The starting design was a 116-residue nanobody directed against the quinol monooxygenase YgiN from Bacteroidota. It sat with its CDR1 and CDR2 loops against a helical face of the target and the strand residues beside it.

Target sequence: MQQLTLAIKFTAPAEKREEFKQILTDLFITISNEKNFVNATIHEGIQNINEFLVYETWNDNLGDFLSIQMKKPYAVQFESTLDALKIVREPAAYSPFAHFGTHKISE

Starting nanobody: QVQLVESGGGLVQPRGSLRLSCAASGFTSGIYATSWYRQAPGKEREMVSTIWSLFDYTNYSDSVKGRFTISRDNAKNTVYLHMNSLKPEDTAVYYCNAARGDDEPWGQGTQVTVSS

In silico complex, binder last:
């Protein structure tokens, strides 16, 4: 089984950042139910609070991921949302080869 | 509404090249993928190549890999298909298609003919 990690930085206009933060959180609640989903961590920028980093891993390859997941209604809606809110996206894709530690977000 | 207009088709000799253009106009918001399809006489329409908004990731049918290149110019709302090393079996009407929400507009098509 091939694994895929996406590291996607989003930059929101200041007046849209809280709205986008909620939209991003809601998206990953939905995504976390997908069969091939492994895990994700969503980060808020420390030096620029309008930046968010999504680090997500799937049991998939990039071509199949795009062909299957991008066609899901929530993904299609998310694409429209990025355009409507003028969110800048900088994606990168990786093949994970090692894993260390366990991780929980402090509450 | 989105309108797609293909151009750049024509008659070309084997091993020749063409560049097809798919210009999008109107409300282009929400397009997450643009594809080229082709349909030869008496055959089903088949996918040739797709470019995705995420990563500008591209994929190709096996029949065109290594010969065709898809690209996008966002400033012009135009997707290109660079066709090289053309063969008679590439003769078809080429259509572009934009994938968005619940709407998948198609262009009218442009004829490519590779002489045999």
């Amino acid at each position: 089984m091939q694994q895929l990690t996406l590291a996607i930085k989003f930059t929101a206009p200041a007046e849209k950042r809280e709205e986008f933060k909620q939209i991003l959180t809601d998206l990953f609640i939905t995504i976390s139910n997908e069969k091939n989903f492994v895990n994700a961590t969503i980060h808020e920028g420390i030096q620029n609070i309008n930046e968010f980093l999504v680090y997500e891993t799937w049991n998939d390859n990039l071509g199949d991921f795009l062909s299957i997941q991008m066609k899901k209604p929530y993904a299609v809606q998310f694409e429209s949302t990025l355009d409507a809110l003028k969110i800048v996206r900088e994606p990168a894709a990786y093949s994970p080869f090692a894993h260390f530690g366990t991780h929980k977000i402090s509450e | 509404q989105v309108q797609l207009v293909e151009s750049g088709g024509g008659l070309v000799q084997p091993r020749g090249s063409l560049r097809l253009s798919c210009a999008a106009s109107g409300f282009t918001s929400g397009i997450y993928a643009t594809s080229w399809y082709r349909q030869a006489p008496g055959k089903e329409r088949e996918m040739v190549s797709t470019i995705w908004s995420l990563f500008d990731y591209t994929n190709y049918s096996d029949s065109v890999k290594g010969r065709f290149t898809i690209s996008r110019d966002n400033a012009k709302n135009t997707v290109y298909l660079h066709m090289n090393s053309l063969k008679p079996e590439d003769t078809a009407v080429y259509y572009c298609n934009a994938a968005r929400g619940d709407d998948e507009p198609w262009g009218q098509g442009t004829q490519v003919t590779v002489s045999s």

Residues are numbered sequentially along each chain, not by an antibody scheme. All structures and outcomes described here were predicted by computation, and none was measured.

In CDR2, Trp52 lay against target Leu66, Ser67 and Met70, and Tyr57 against target Leu62, Gly63 and Leu66. Binder Leu54 bridged the target's helical Leu66 and Met70 and its strand residues Arg89 and Pro91, while binder Phe55 rested among target Leu6, Leu62, Pro91, Ala92 and Ala93. In CDR1, Tyr32 met target Met70, Val76 and Glu79. Hydrogen bonds joined binder Ser29 to target Asp83 and binder Ser53 to target Glu79. Each step mutated the running best, which at first was this design.

The first step changed glycine 30 to tyrosine and tyrosine 57 to arginine, which was predicted to make the nanobody a looser binder. Gly30 had only grazed target Ser80 and Asp83, whereas Tyr57 had covered a nonpolar stretch of helix. The variant could not be placed reliably, so its contacts were unknown and neither mutation could be singled out.

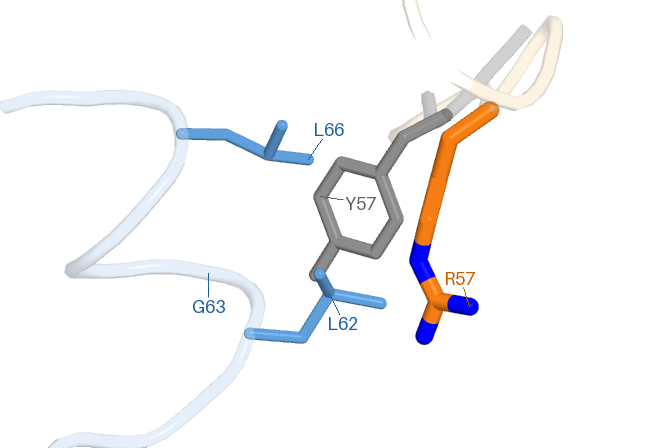
Tyrosine 57 to arginine beside target Leu62, Gly63 and Leu66, with the old side chain in gray, the new one in orange and target residues in blue. The close-ups each come from a single predicted structure, whose polar contacts are dashed; the text counts only contacts that most of the models share.

For the variant changing tyrosine 32 to serine and arginine 100 to alanine, predicted binding deteriorated. The pair removed a ring that had lain on target Met70, Val76 and Glu79, and a CDR3 side chain that scarcely reached Val76. No dependable pose emerged to explain the loss, and the starting design was retained.

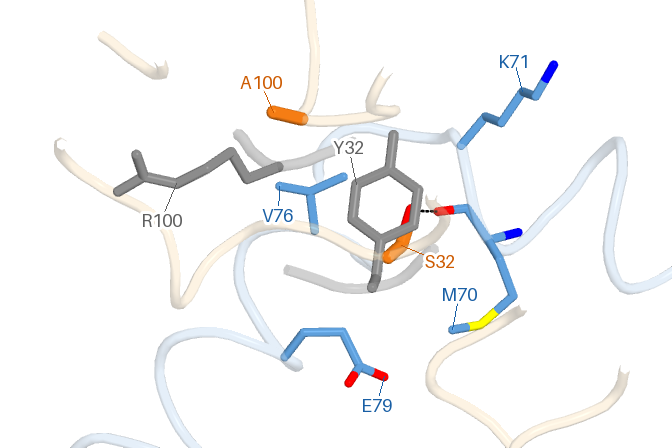
Tyrosine 32 to serine and arginine 100 to alanine, with target Met70, Lys71, Val76 and Glu79.

Mutating tryptophan 52 to tyrosine and serine 53 to valine gave, by the model's reckoning, a stronger binder. Tyr52 kept the contacts with target Leu66, Ser67 and Met70 using a smaller ring. Val53 gave up the hydrogen bond to target Glu79 and only brushed Met70, Glu79 and Arg89. These contacts did not readily explain the gain or show which mutation supplied it. Both were carried forward.

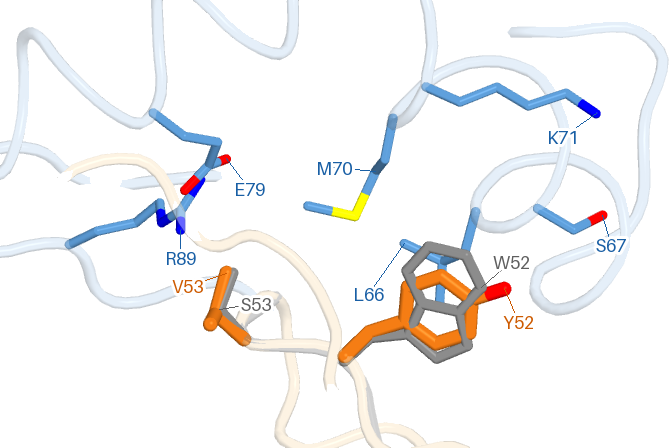
Tryptophan 52 to tyrosine and serine 53 to valine, with target Leu66, Ser67, Met70, Lys71, Glu79 and Arg89.

Changing glycine 101 to tyrosine weakened modelled binding. This CDR3 glycine had hardly touched target Val76, and the new ring settled against it. The added contact was evidently not enough, perhaps because so large a side chain was awkward for the loop to accommodate.

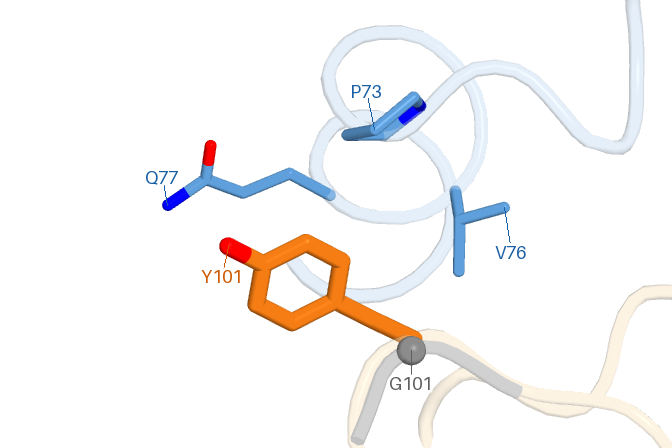
Glycine 101 to tyrosine, with target Pro73, Val76 and Gln77.

The next step, tyrosine 32 to alanine, seemed in the prediction to help binding. Ala32 still met target Val76 and Glu79, but not Met70 or Lys71, which the ring had reached in the running best. The backbone of binder Gly101 gained a hydrogen bond to target Ser80, while that of binder Gly30 lost one to target Asp83. Removing the ring may have let the loops settle differently on the helix. Ala32 joined the running best.

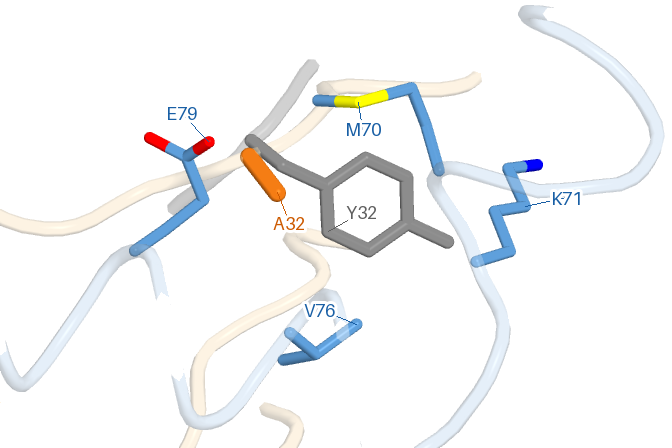
Tyrosine 32 to alanine, with target Met70, Lys71, Val76 and Glu79.

With tyrosine 52 changed to valine, the computed interaction lost strength against the running best. Val52 held on to target Met70 but not Leu66 or Ser67, and among other shifts binder Tyr57 parted from target Leu62. A short, branched side chain probably could not span the helix surface as the ring had.

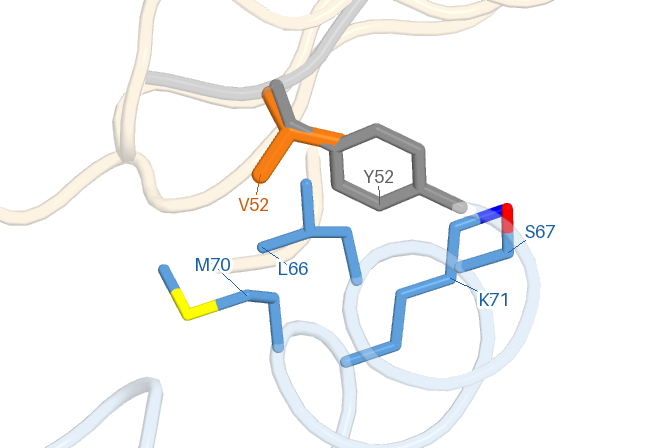
Tyrosine 52 to valine, with target Leu66, Ser67, Met70 and Lys71.

Changing serine 29 to leucine and threonine 50 to histidine was expected to make a far looser binder. Ser29 had hydrogen-bonded to target Asp83, and Thr50, in CDR2, to target Lys71. Leu29 found no stable partner, His50 barely reached Lys71, and the bond from binder Gly101 to target Ser80 also went. Small hydroxyl groups plausibly suited these charged partners better, although the two effects were not separated.

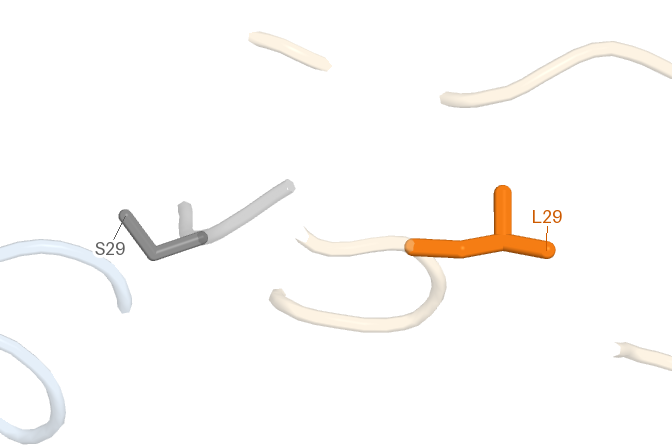
Serine 29 to leucine, with the old binder laid onto the new pose and no target residue near enough to be drawn.

For the arginine 100 to alanine variant, predicted binding persisted about unchanged. Arg100 had skimmed target Val76 and Ser80, and Ala100 still skimmed Val76. Despite some rearrangement nearby, including loss of the bond from binder Gly101 to target Ser80, the long charged side chain appeared to contribute little. The running best kept its arginine.

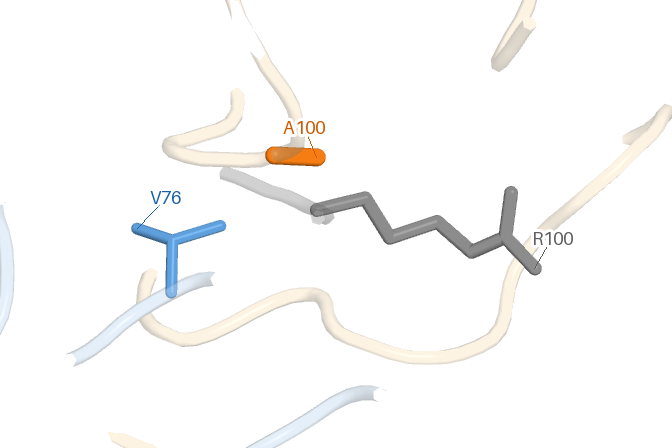
Arginine 100 to alanine, with target Val76.

Mutating phenylalanine 55 to tryptophan and tyrosine 57 to tryptophan produced what the model judged a weaker binder. Trp57 preserved the contacts with target Leu62, Gly63 and Leu66. Trp55 gained a hydrogen bond to the backbone of target Pro91 but lost touch with Leu6. The larger ring may have fitted less well between helix and strands, though Trp57 could have shared responsibility.

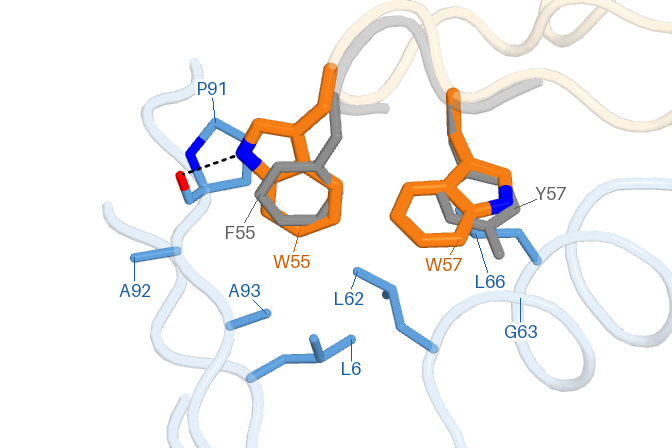
Phenylalanine 55 to tryptophan and tyrosine 57 to tryptophan, with target Leu6, Leu62, Gly63, Leu66, Pro91, Ala92 and Ala93.

Changing phenylalanine 55 to tyrosine greatly weakened predicted binding. Tyr55 kept the old contacts, added target Leu66 and hydrogen-bonded to the backbone of target Ala92. Elsewhere, binder Ser29 and Gly101 lost their bonds to target Asp83 and Ser80, while binder Gly30 gained one to Asp83. The local contacts did not explain so large a loss, but burying a hydroxyl in this nonpolar site may have cost more than its bond repaid.

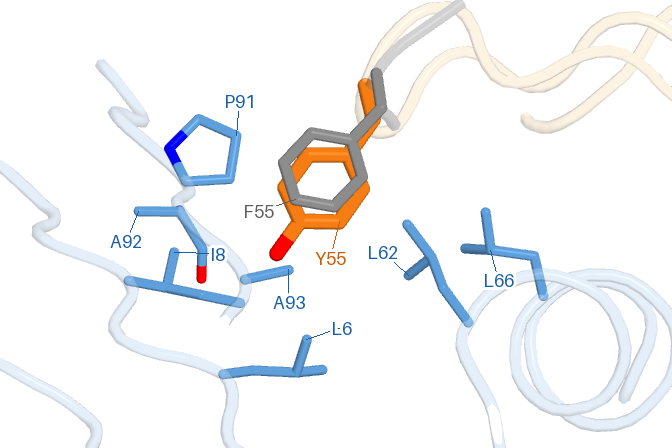
Phenylalanine 55 to tyrosine, with target Leu6, Ile8, Leu62, Leu66, Pro91, Ala92 and Ala93.

The following step, arginine 100 to serine, seemed neutral for computed binding and was not kept. Ser100 made only glancing contact with target Val76, and the hydrogen bonds from binder Ser29 and Gly101 lapsed without evident cost. As with alanine, position 100 looked peripheral.

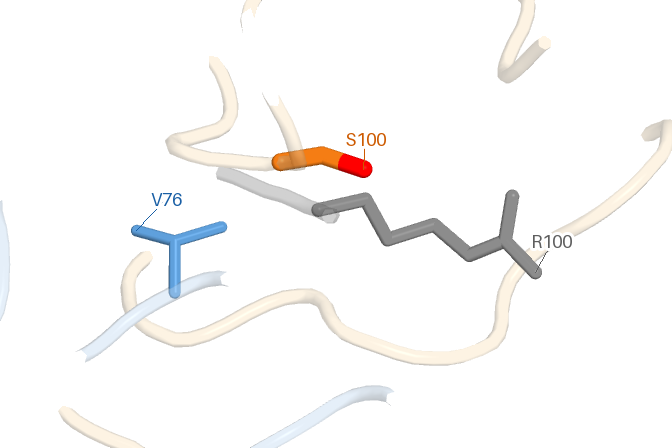
Arginine 100 to serine, with target Val76.

On changing leucine 54 to aspartate and arginine 100 to phenylalanine, the modelled interaction lost a great deal of strength, and no trustworthy pose was found. Leu54 had lain among target Leu66, Met70, Arg89 and Pro91, where a carboxylate would probably be costly to bury despite the nearby arginine. That made Asp54 the likelier cause, but phenylalanine at 100 was never tested alone.

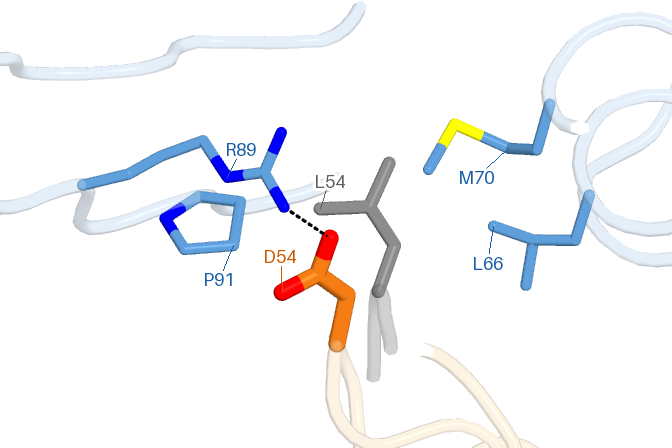
Leucine 54 to aspartate, with target Leu66, Met70, Arg89 and Pro91.

Mutating glycine 101 to alanine was predicted to make a tighter binder. The backbone hydrogen bond to target Ser80 gave way to packing against Val76 and Gln77, and target Asp83 switched its hydrogen bond from binder Ser29 to the Gly30 backbone. A methyl group apparently filled a space that had not suited tyrosine, and it may also have steadied the loop. Ala101 was carried forward.

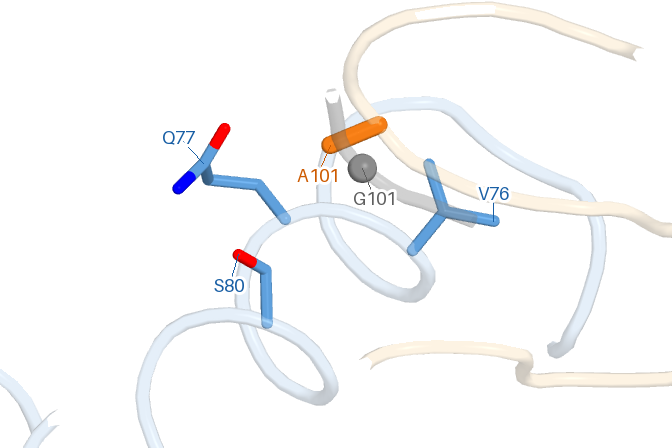
Glycine 101 to alanine, with target Val76, Gln77 and Ser80.

For tyrosine 57 to arginine, now made alone, expected binding deteriorated. Arg57 retained target Leu66 but lost Leu62 and Gly63. A glycine leaves a shallow patch on a helix, which a flat ring probably covered better than a flexible, charged chain.

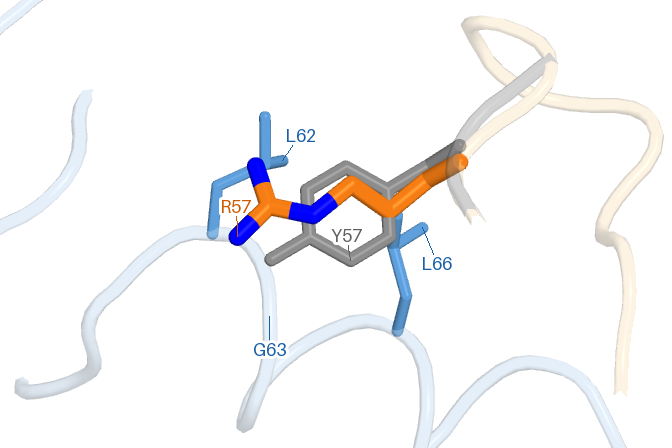
Tyrosine 57 to arginine, with target Leu62, Gly63 and Leu66.

The tyrosine 52 to threonine variant was, according to the model, a weaker binder than the running best. Like valine, threonine reached target Met70 but not Leu66 or Ser67, and a new contact between binder Phe55 and target Leu66 did not compensate. Similar results from polar and nonpolar side chains of like shape suggested that reach was what mattered.

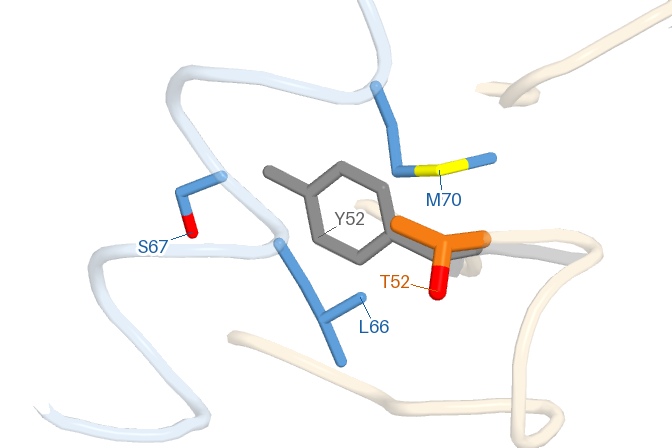
Tyrosine 52 to threonine, with target Leu66, Ser67 and Met70.

Changing serine 29 to histidine had no appreciable effect on predicted binding. Ser29 by now rested against target Asp83 without a hydrogen bond, and His29 did likewise. The position seemed to tolerate a larger polar residue, and serine was retained.

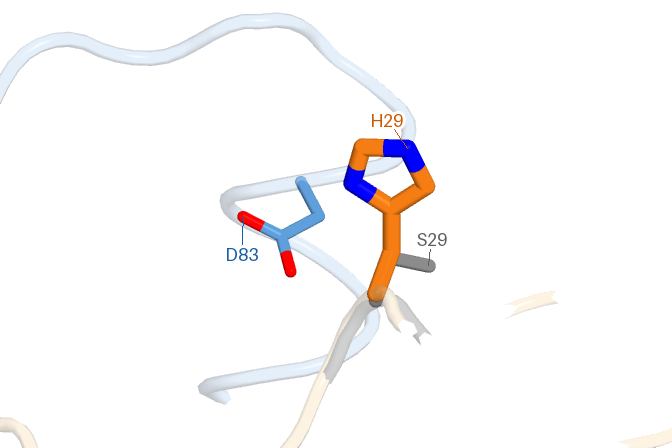
Serine 29 to histidine, with target Asp83.

The step from phenylalanine 55 to aspartate seemed to hurt modelled binding severely, and left no reliable pose. It replaced the ring among target Leu6, Leu62, Pro91, Ala92 and Ala93 with a short, charged group, which presumably could neither fill that site nor shed its water cheaply.

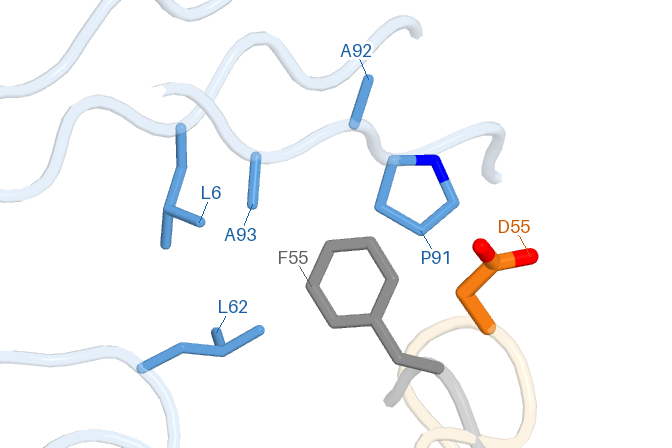
Phenylalanine 55 to aspartate, with target Leu6, Leu62, Pro91, Ala92 and Ala93.

With tyrosine 57 changed to leucine and alanine 101 to glutamine, the computed interaction fell far below the running best in strength. Leu57 kept target Leu62 and Leu66 but lost Gly63, while Gln101 met target Val76 and Gln77 as alanine had. Binder Ser35 also lost a hydrogen bond to target Lys71. Both the missing ring and the added bulk echoed earlier losses, so either may have contributed.

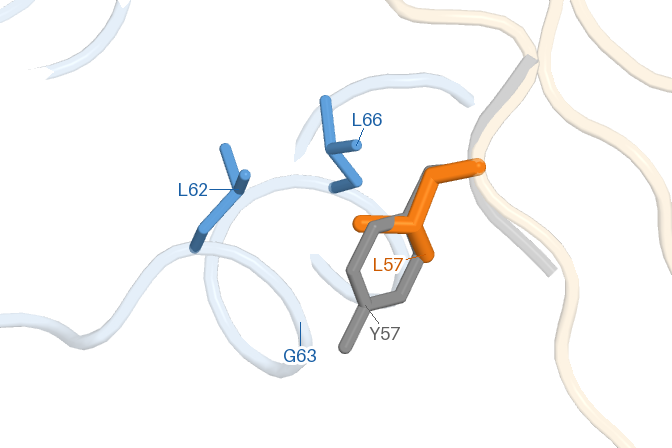
Tyrosine 57 to leucine, with target Leu62, Gly63 and Leu66.

Changing glycine 30 to phenylalanine and threonine 50 to isoleucine was predicted to make a much looser binder. Phe30 leaned on target Ser80, and the backbone hydrogen bond to target Asp83 was gone. Ile50, like Thr50, only grazed target Lys71, but binder Ser35 lost its bond to that lysine. Disturbed polar contacts offered a plausible reason, without isolating either mutation.

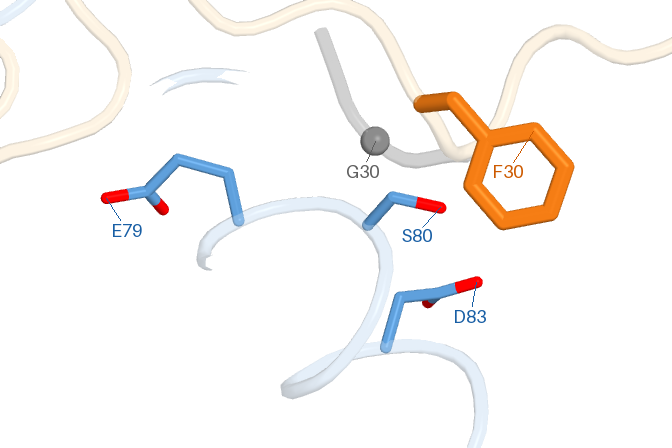
Glycine 30 to phenylalanine, with target Glu79, Ser80 and Asp83.

The best design overall therefore combined tyrosine 32 to alanine, tryptophan 52 to tyrosine, serine 53 to valine and glycine 101 to alanine. It was predicted to bind far better than the starting design, and its interface was modelled with confidence.

Final nanobody: QVQLVESGGGLVQPRGSLRLSCAASGFTSGIAATSWYRQAPGKEREMVSTIYVLFDYTNYSDSVKGRFTISRDNAKNTVYLHMNSLKPEDTAVYYCNAARADDEPWGQGTQVTVSS

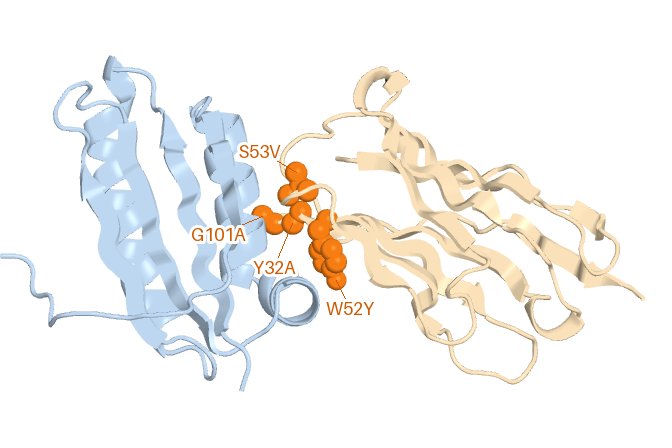
The whole final complex, with the target in pale blue, the binder in pale orange and the side chains that differ from the start as orange spheres.

Taken together, the predictions favored a binder whose CDR2 carried a largely nonpolar interface. Phenylalanine suited position 55, between target Leu6, Leu62 and the Pro91 to Ala93 strand, with Leu54 alongside on target Leu66, Met70, Arg89 and Pro91. Tyrosines at 52 and 57 covered the target helix from Leu62 to Met70, and Val53, never tested alone, ended against target Glu79. Around target Val76 the preference was for small side chains, with alanine at binder positions 32 and 101. Hydrogen bonds from the binder's Gly30 backbone to target Asp83 and from its Ser35 to target Lys71 completed the interface, while position 29 accepted histidine and position 100 accepted alanine or serine. The predictions disfavored a hydroxyl or negative charge at 55, short side chains at 52, arginine at 57 and a large ring at 101. Paired mutations argued, less certainly, against aspartate at 54 and added bulk at 30 and 50.